# Fitting a minibinder to the loops of a DUF4325 protein

How do you fit a helix against a surface that mixes greasy rings with charged side chains? The rings reward close packing but are unforgiving about shape, while the charges are costly to bury without a polar partner. That is the problem posed by this site on a DUF4325 domain-containing protein from unclassified Candidatus Bathyarchaeota.

The target sequence, which may be one domain of the protein: MKTESPPKILRTVPREKAFYFFTSIGNYTGVSASSLKEFLEKIGEVNVKSLEFHLYRGDFEKWINEVLEDKELAMEIRNLRDLKYSGDMLKQHLYSIVAKHYERASSTF

The starting minibinder, 79 residues long: QNRRGGLKMSERKIRRLMRKHGLTEEQAEQARRLYEENGKAEVRALLASQRRYGDDSEAFRVADNIFEIVLDVMEEDEQ

A model of the two together, with the target as the first chain:
């Protein structure tokens, strides 16, 4: 529908700026995401320990803010962190937040 | 060889790294897995990723050092 370039939140980033999922310091899962779309897909796939690790260290917030440059989504992620969810509830809420944001961004395009 | 597009790390190479860098057996195993399971570009990106979120912890410094060692080995092997 639109003729403009996609919003920054929808872009694919180079390998150097991709998000790499770990379960703890140094323990890489083998899973990475180079875009918000991939990030949404991968948070549904990875072990929830990886989501807990990254959320509570502030990694998701930092990546979304500094690499994807979306302060609104980063703030929603920080708010989720403060609610102290774990396990499947964390995964469910994180997925819902990211999916909703992705759908809004992609629907103007 | 038993590798996914990269070199396998022999026992001799592992022991050399342990002596050279003062690695524990656990740390050497982490280095071996990174080396064998990833390409050089991926390990470089992993290091950059970890440094983006880094802190002053000993665990971070150890992990950072292991990534650097793996990159050094990968560069040696490309010669």

The target's loops present F19, Y20, F22, I25 and Y28, and its helices add the charged R15, R57, D59 and K62. The starting binder meets them with helices 3 and 4. Each design below makes one mutation in the parent sequence, meaning the best design so far, and is compared with it. All structures and binding effects here come from computation, with none measured in the lab.

## 1. L to F at position 46

Binder L46, in helix 3, rests against the target's Y20, F22 and Y28. The binder with phenylalanine here is predicted to be a far weaker hit than the parent sequence.

No reliable bound arrangement emerges, so there are no new contacts to inspect. A plausible reading is that a large, rigid ring cannot fit among the target's own rings. Leucine stays.

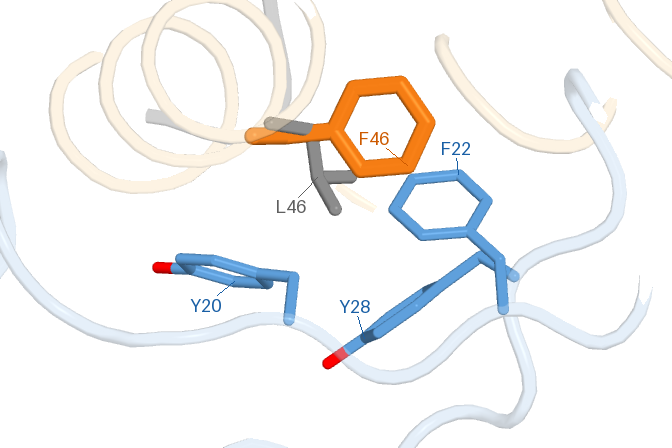
L to F at binder position 46 beside target Y20, F22 and Y28, with the old side chain gray, the new one orange and target residues blue. Only one of the repeated predictions is pictured each time, with dashes for its possible hydrogen bonds; some don't hold up in repeat predictions, and the text doesn't count them.

## 2. F to Y at position 60

Binder F60, in helix 4, only grazes the target's I25. In this model, adding a hydroxyl appears to leave the binder no better or worse at binding the target.

Y60 settles against I25 and hydrogen-bonds to target R57, and binder Y53 reaches target W63. However, binder Q50 loses target F22, and binder R52 loses target K62. The gains and losses may cancel, and the parent sequence is unchanged.

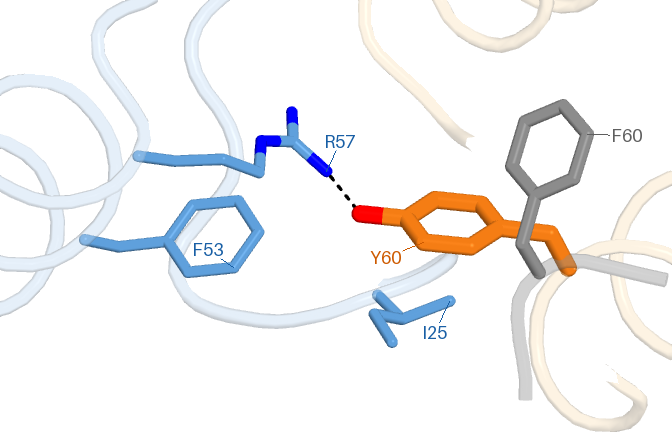
F to Y at binder position 60, with target I25, F53 and R57.

## 3. R to K at position 52

Binder R52, in helix 3, hydrogen-bonds to the backbone of target E16 and lies against target K62. With lysine in its place, predicted binding deteriorates sharply versus the parent sequence.

The complex cannot be placed with confidence. Since lysine keeps the positive charge, the result suggests that arginine's reach or its flat, hydrogen-bonding guanidinium group matters. The mutation is dropped.

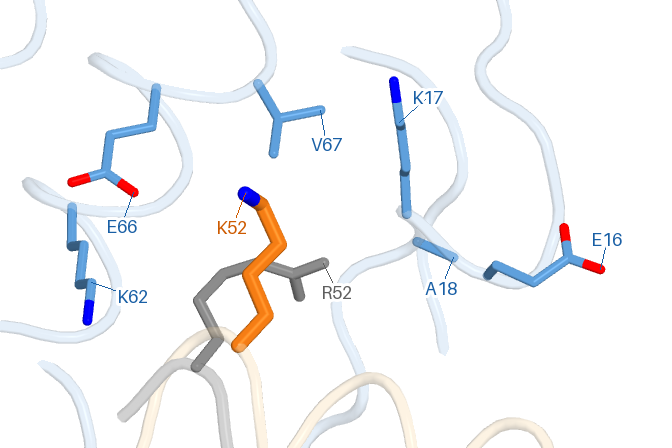
R to K at binder position 52, with target residues including E16 and K62.

## 4. R to G at position 52

Glycine removes the whole side chain of the residue that meets target E16 and K62. This binder is expected to be a much weaker hit than the parent sequence.

Its position on the target is uncertain. Losing arginine's contacts is a likely cause, and glycine's flexibility may also loosen helix 3. Arginine stays.

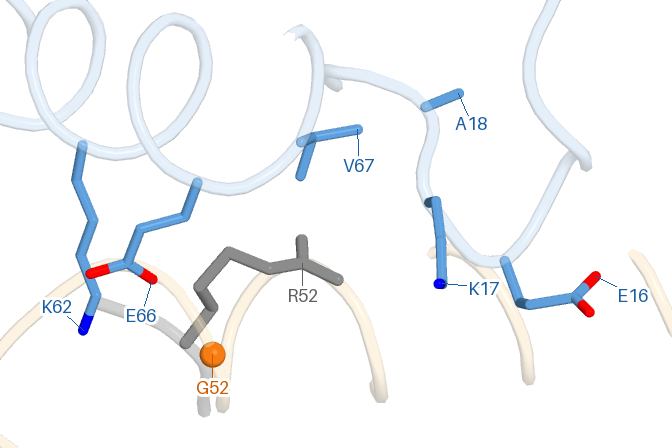
R to G at binder position 52, near target E16, K17, A18 and K62.

## 5. A to E at position 41

Binder A41, in helix 3, touches the target's R15. In this model, glutamate appears to leave binding about where it was.

E41 still leans on R15 but forms no salt bridge, and binder R52 slips off target K62. Neighboring opposite charges do not guarantee a gain, perhaps because water already satisfies both. Alanine is retained.

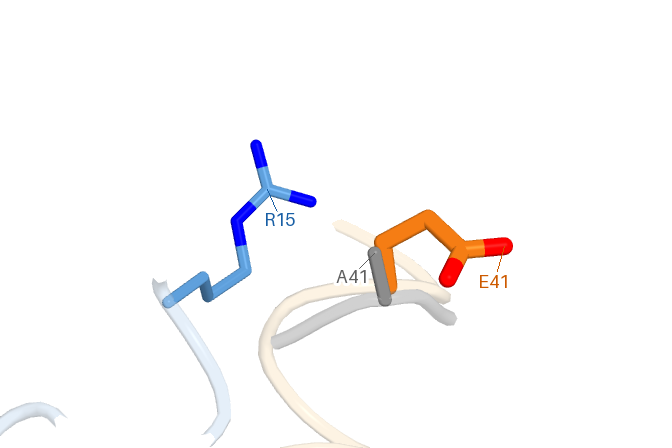
A to E at binder position 41, with target R15.

## 6. Y to F at position 53

Binder Y53, in helix 3, sits against the target's F19, D59 and K62. Without its hydroxyl, computed binding deteriorates versus the parent sequence.

The phenylalanine keeps D59 and K62 but loses F19. Tyrosine's extra reach and polar tip may suit a spot where aromatic and charged residues meet. The parent sequence stands.

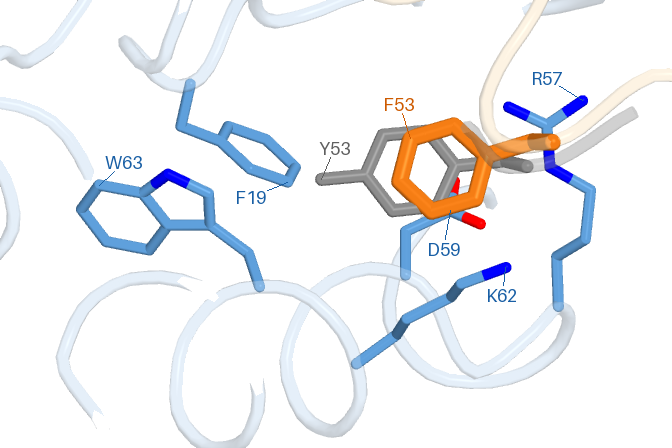
Y to F at binder position 53, with target F19, R57, D59, K62 and W63.

## 7. R to A at position 52

Alanine puts a helix-friendly methyl group in place of the arginine that contacts target E16 and K62. The resulting binder is predicted to be a far weaker hit than the parent sequence.

No trustworthy complex is found. Because alanine favors helices, backbone flexibility alone is unlikely to explain the results here. Lysine, glycine and alanine all lack the guanidinium group, which points to arginine itself. R52 remains.

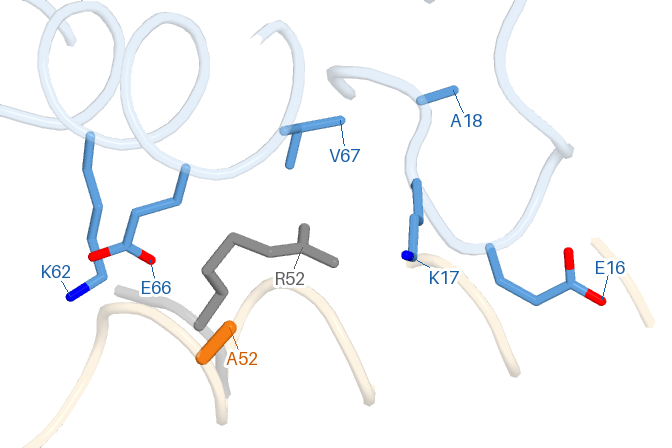
R to A at binder position 52, overlaid on the parent's pose, with target residues including E16 and K62.

## 8. F to W at position 67

Binder F67, in helix 4, meets the target's F22. In this model, tryptophan appears to leave the binder worse at binding the target.

W67 keeps F22 and extends to target G26, while binder R52 loses target K62. The larger ring may nudge the binder out of its preferred fit. It is not carried forward.

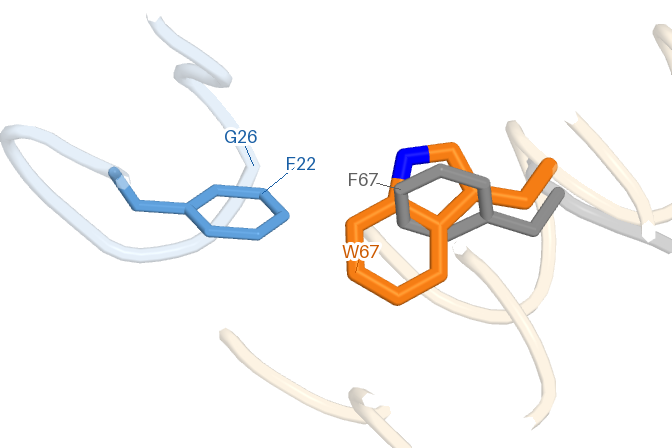
F to W at binder position 67, with target F22 and G26.

## 9. F to L at position 67

Leucine replaces the same ring beside target F22 with a smaller, aliphatic group. Predicted binding holds steady versus the parent sequence.

L67 makes no lasting contact with the target, while a backbone hydrogen bond appears between binder R52 and target K62. The ring contact seems dispensable, or else the new bond compensates. With no clear gain, F67 stays.

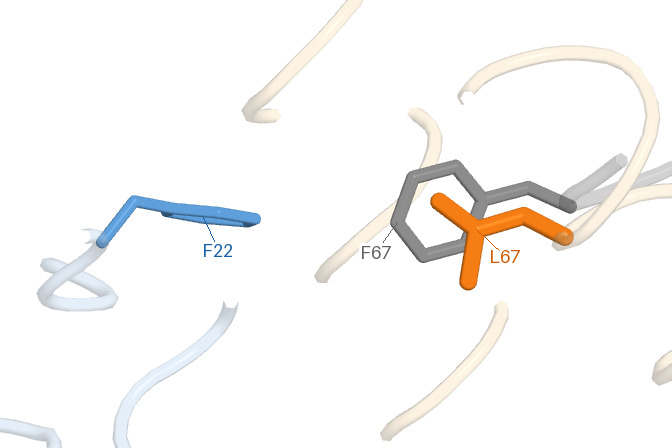
F to L at binder position 67, with target F22.

## 10. L to A at position 46

Alanine trims the binder leucine that faces target Y20, F22 and Y28. This binder is predicted to be a far stronger hit than the parent sequence.

A46 still touches Y20 and Y28 but gives up F22. The interface also spreads: binder N38 and E42 now reach target Y28, and binder A63 meets target I25. Leucine may have been propping the surfaces apart, which would also fit the result with the bulkier phenylalanine. This design becomes the parent sequence.

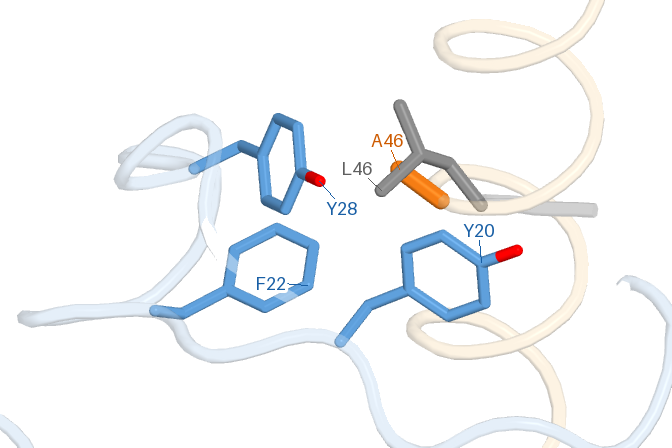
L to A at binder position 46, with target Y20, F22 and Y28.

## 11. S to G at position 49

Binder S49, about a turn further along helix 3, nestles against target Y20. In this model, glycine appears to leave the binder much worse at binding the target.

G49 hardly reaches Y20. Removing the side chain probably leaves a gap beside the ring and may destabilize the helix as well. Serine is kept.

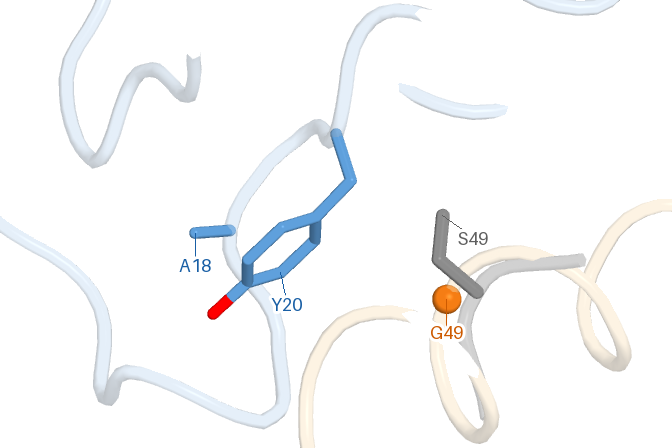
S to G at binder position 49, with target A18 and Y20.

## 12. A to I at position 45

Binder A45, in helix 3, lies against the target's R15 and Y20. With isoleucine here, modelled binding deteriorates versus the parent sequence.

I45 keeps those partners and adds target E16. Elsewhere, binder A46 loses Y20, and binder Q30 loses a hydrogen bond that it makes to target N27 in the parent. The branched side chain may act as a wedge, gaining contact locally at its neighbors' expense. Alanine stays.

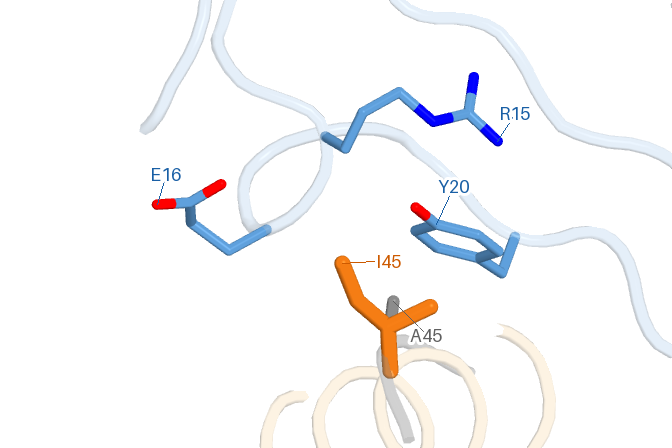
A to I at binder position 45, with target R15, E16 and Y20.

## 13. Y to R at position 53

Arginine puts a positive charge where the binder's tyrosine meets target F19, D59 and K62. This binder is computed to be a far weaker hit than the parent sequence.

R53 forms a salt bridge with D59, but it loses F19 and K62 and sits near the like charge of target R57. Contacts shift elsewhere too: binder E42, A46 and Q50 pick up target S32, F22 and I25, respectively, while binder Q30, N38 and A63 lose target N27, Y28 and I25. Repulsion and lost ring packing probably outweigh the salt bridge. Tyrosine remains.

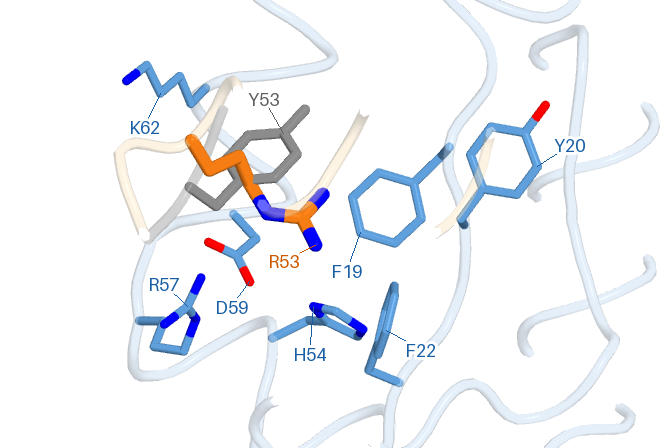
Y to R at binder position 53, with target residues including F19, R57, D59 and K62.

## 14. F to Y at position 60

This mutation returns in a parent sequence carrying A46, where binder F60 now rests properly on target I25. In this model, tyrosine appears to leave the binder better at binding the target.

Y60 keeps I25 and hydrogen-bonds to target R57, with no contacts lost elsewhere. The same bond brought no net benefit in design 2, so the fit with A46 may let it form without a trade-off. A mutation's value can depend on its background. The parent sequence now carries A46 and Y60.

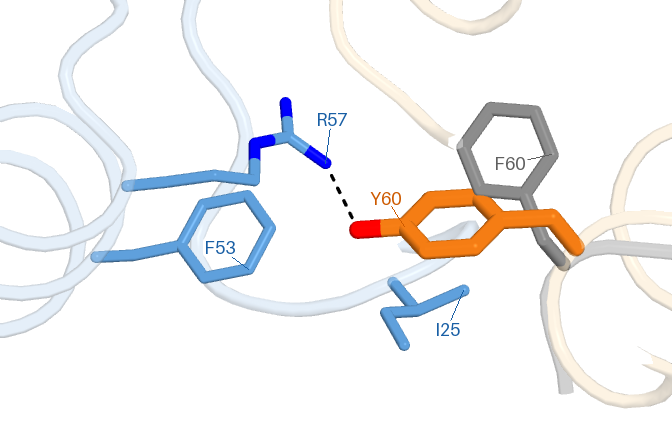
F to Y at binder position 60, beside target I25, F53 and R57.

## 15. E to Q at position 42

Binder E42, in helix 3, both touches target Y28 and hydrogen-bonds to it. With the neutral amide, predicted binding holds steady versus the parent sequence.

Q42 loses those interactions and only brushes target Y20. The contacts do not explain why this costs so little. Glutamate is retained.

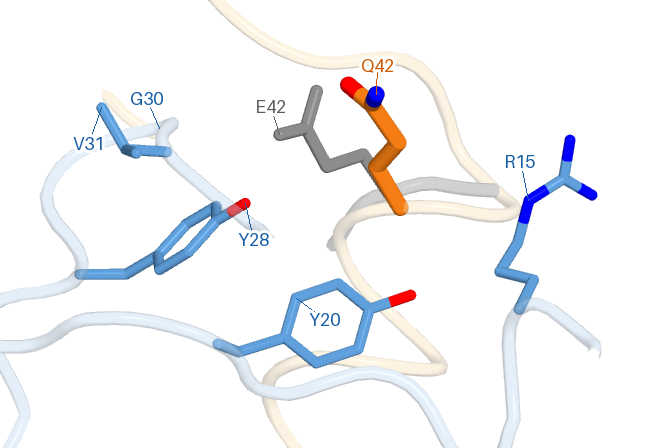
E to Q at binder position 42, with target R15, Y20, Y28, G30 and V31.

## 16. Y to I at position 53

Isoleucine offers a shorter, branched hydrophobe in place of the ring against target F19, D59 and K62. This binder is expected to be a weaker hit than the parent sequence.

I53 touches target R57 instead, and binder Q30 moves its hydrogen bond from target N27 to the backbone of target G26. Greasiness alone seems insufficient without tyrosine's length and flat shape. The mutation is set aside.

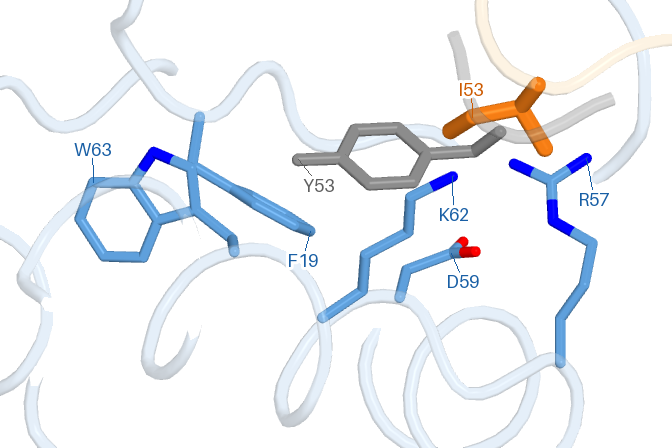
Y to I at binder position 53, with target F19, R57, D59, K62 and W63.

## 17. R to S at position 3

Binder R3 lies in a loop near the N terminus and has no persistent contact with the target. In this model, serine appears to leave the binder no better or worse at binding.

S3 makes no lasting contact either, consistent with a position outside the working interface. The parent sequence is unchanged.

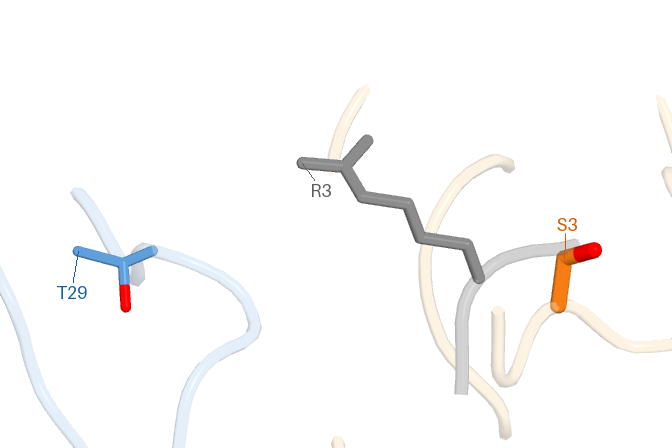
R to S at binder position 3, with target T29.

## 18. Y to W at position 60

Binder Y60 rests on target I25 and hydrogen-bonds to target R57. With tryptophan, predicted binding deteriorates steeply versus the parent sequence.

W60 loses the hydrogen bond and only skims I25. Binder R52 regains its bond to the target's E16 backbone, and binder Y53 reaches target W63, but these apparently cannot compensate. The larger ring probably fits poorly and has no hydroxyl to offer R57. Tyrosine stays.

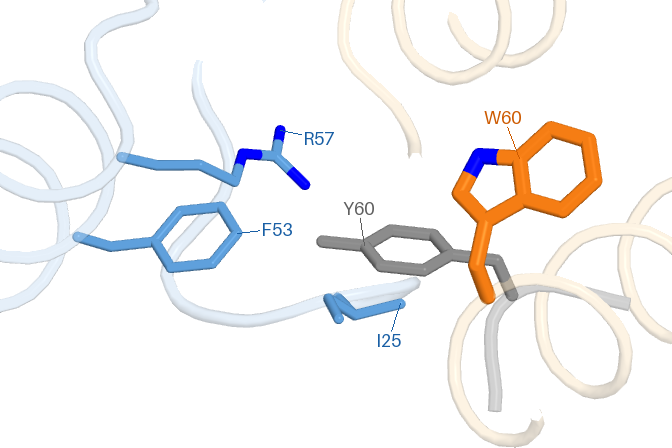
Y to W at binder position 60, with target I25, F53 and R57.

## What this target wants from a binder

The best design overall is design 14, which combines L to A at position 46 with F to Y at position 60. It is predicted to bind far better than the starting design, and its interface is modelled with confidence.

Its sequence: QNRRGGLKMSERKIRRLMRKHGLTEEQAEQARRLYEENGKAEVRAALASQRRYGDDSEAYRVADNIFEIVLDVMEEDEQ

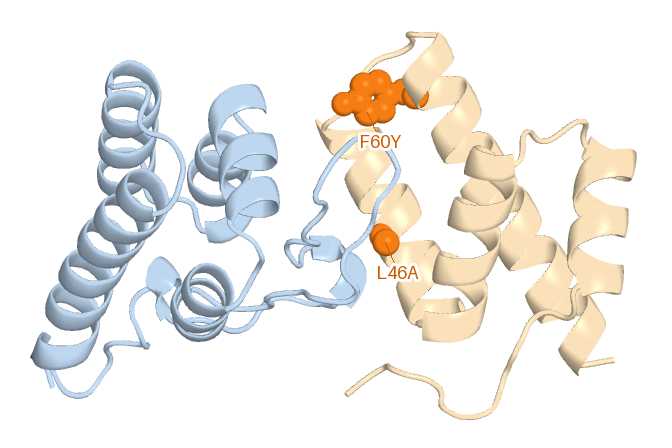
The final complex, with the target pale blue, the binder pale orange and the mutated binder side chains A46 and Y60 as orange spheres.

The predictions favor small side chains where helix 3 crosses the target's Y20 and Y28: alanine at binder positions 45 and 46, and serine at 49. They disfavor extra bulk at 45 or 46, and glycine at 49. In the final complex, binder L34, N38 and E42 also gather around target Y28, while binder Q30 and Q50 hydrogen-bond to target N27 and the G26 backbone, respectively.

Further along that helix, the predictions favor arginine at 52 and tyrosine at 53. Lysine, glycine and alanine all fare badly at 52 in the starting design, although the final contact, a backbone hydrogen bond with target K62, does not explain that preference. At 53, tyrosine spans target F19, D59 and K62 as no tested replacement does, and arginine, with its charge near target R57, is especially disfavored.

On helix 4, the favored residue at 60 is tyrosine, once A46 is present, with its ring on target I25 and a hydrogen bond to R57. Tryptophan is disfavored at both 60 and 67. Binder positions 3, 41 and 42 tolerate the mutations tried, and 67 accepts leucine. Overall, the modelled target prefers a low-profile helical face against its aromatic loop, flanked by tyrosines that combine packing with a polar tip.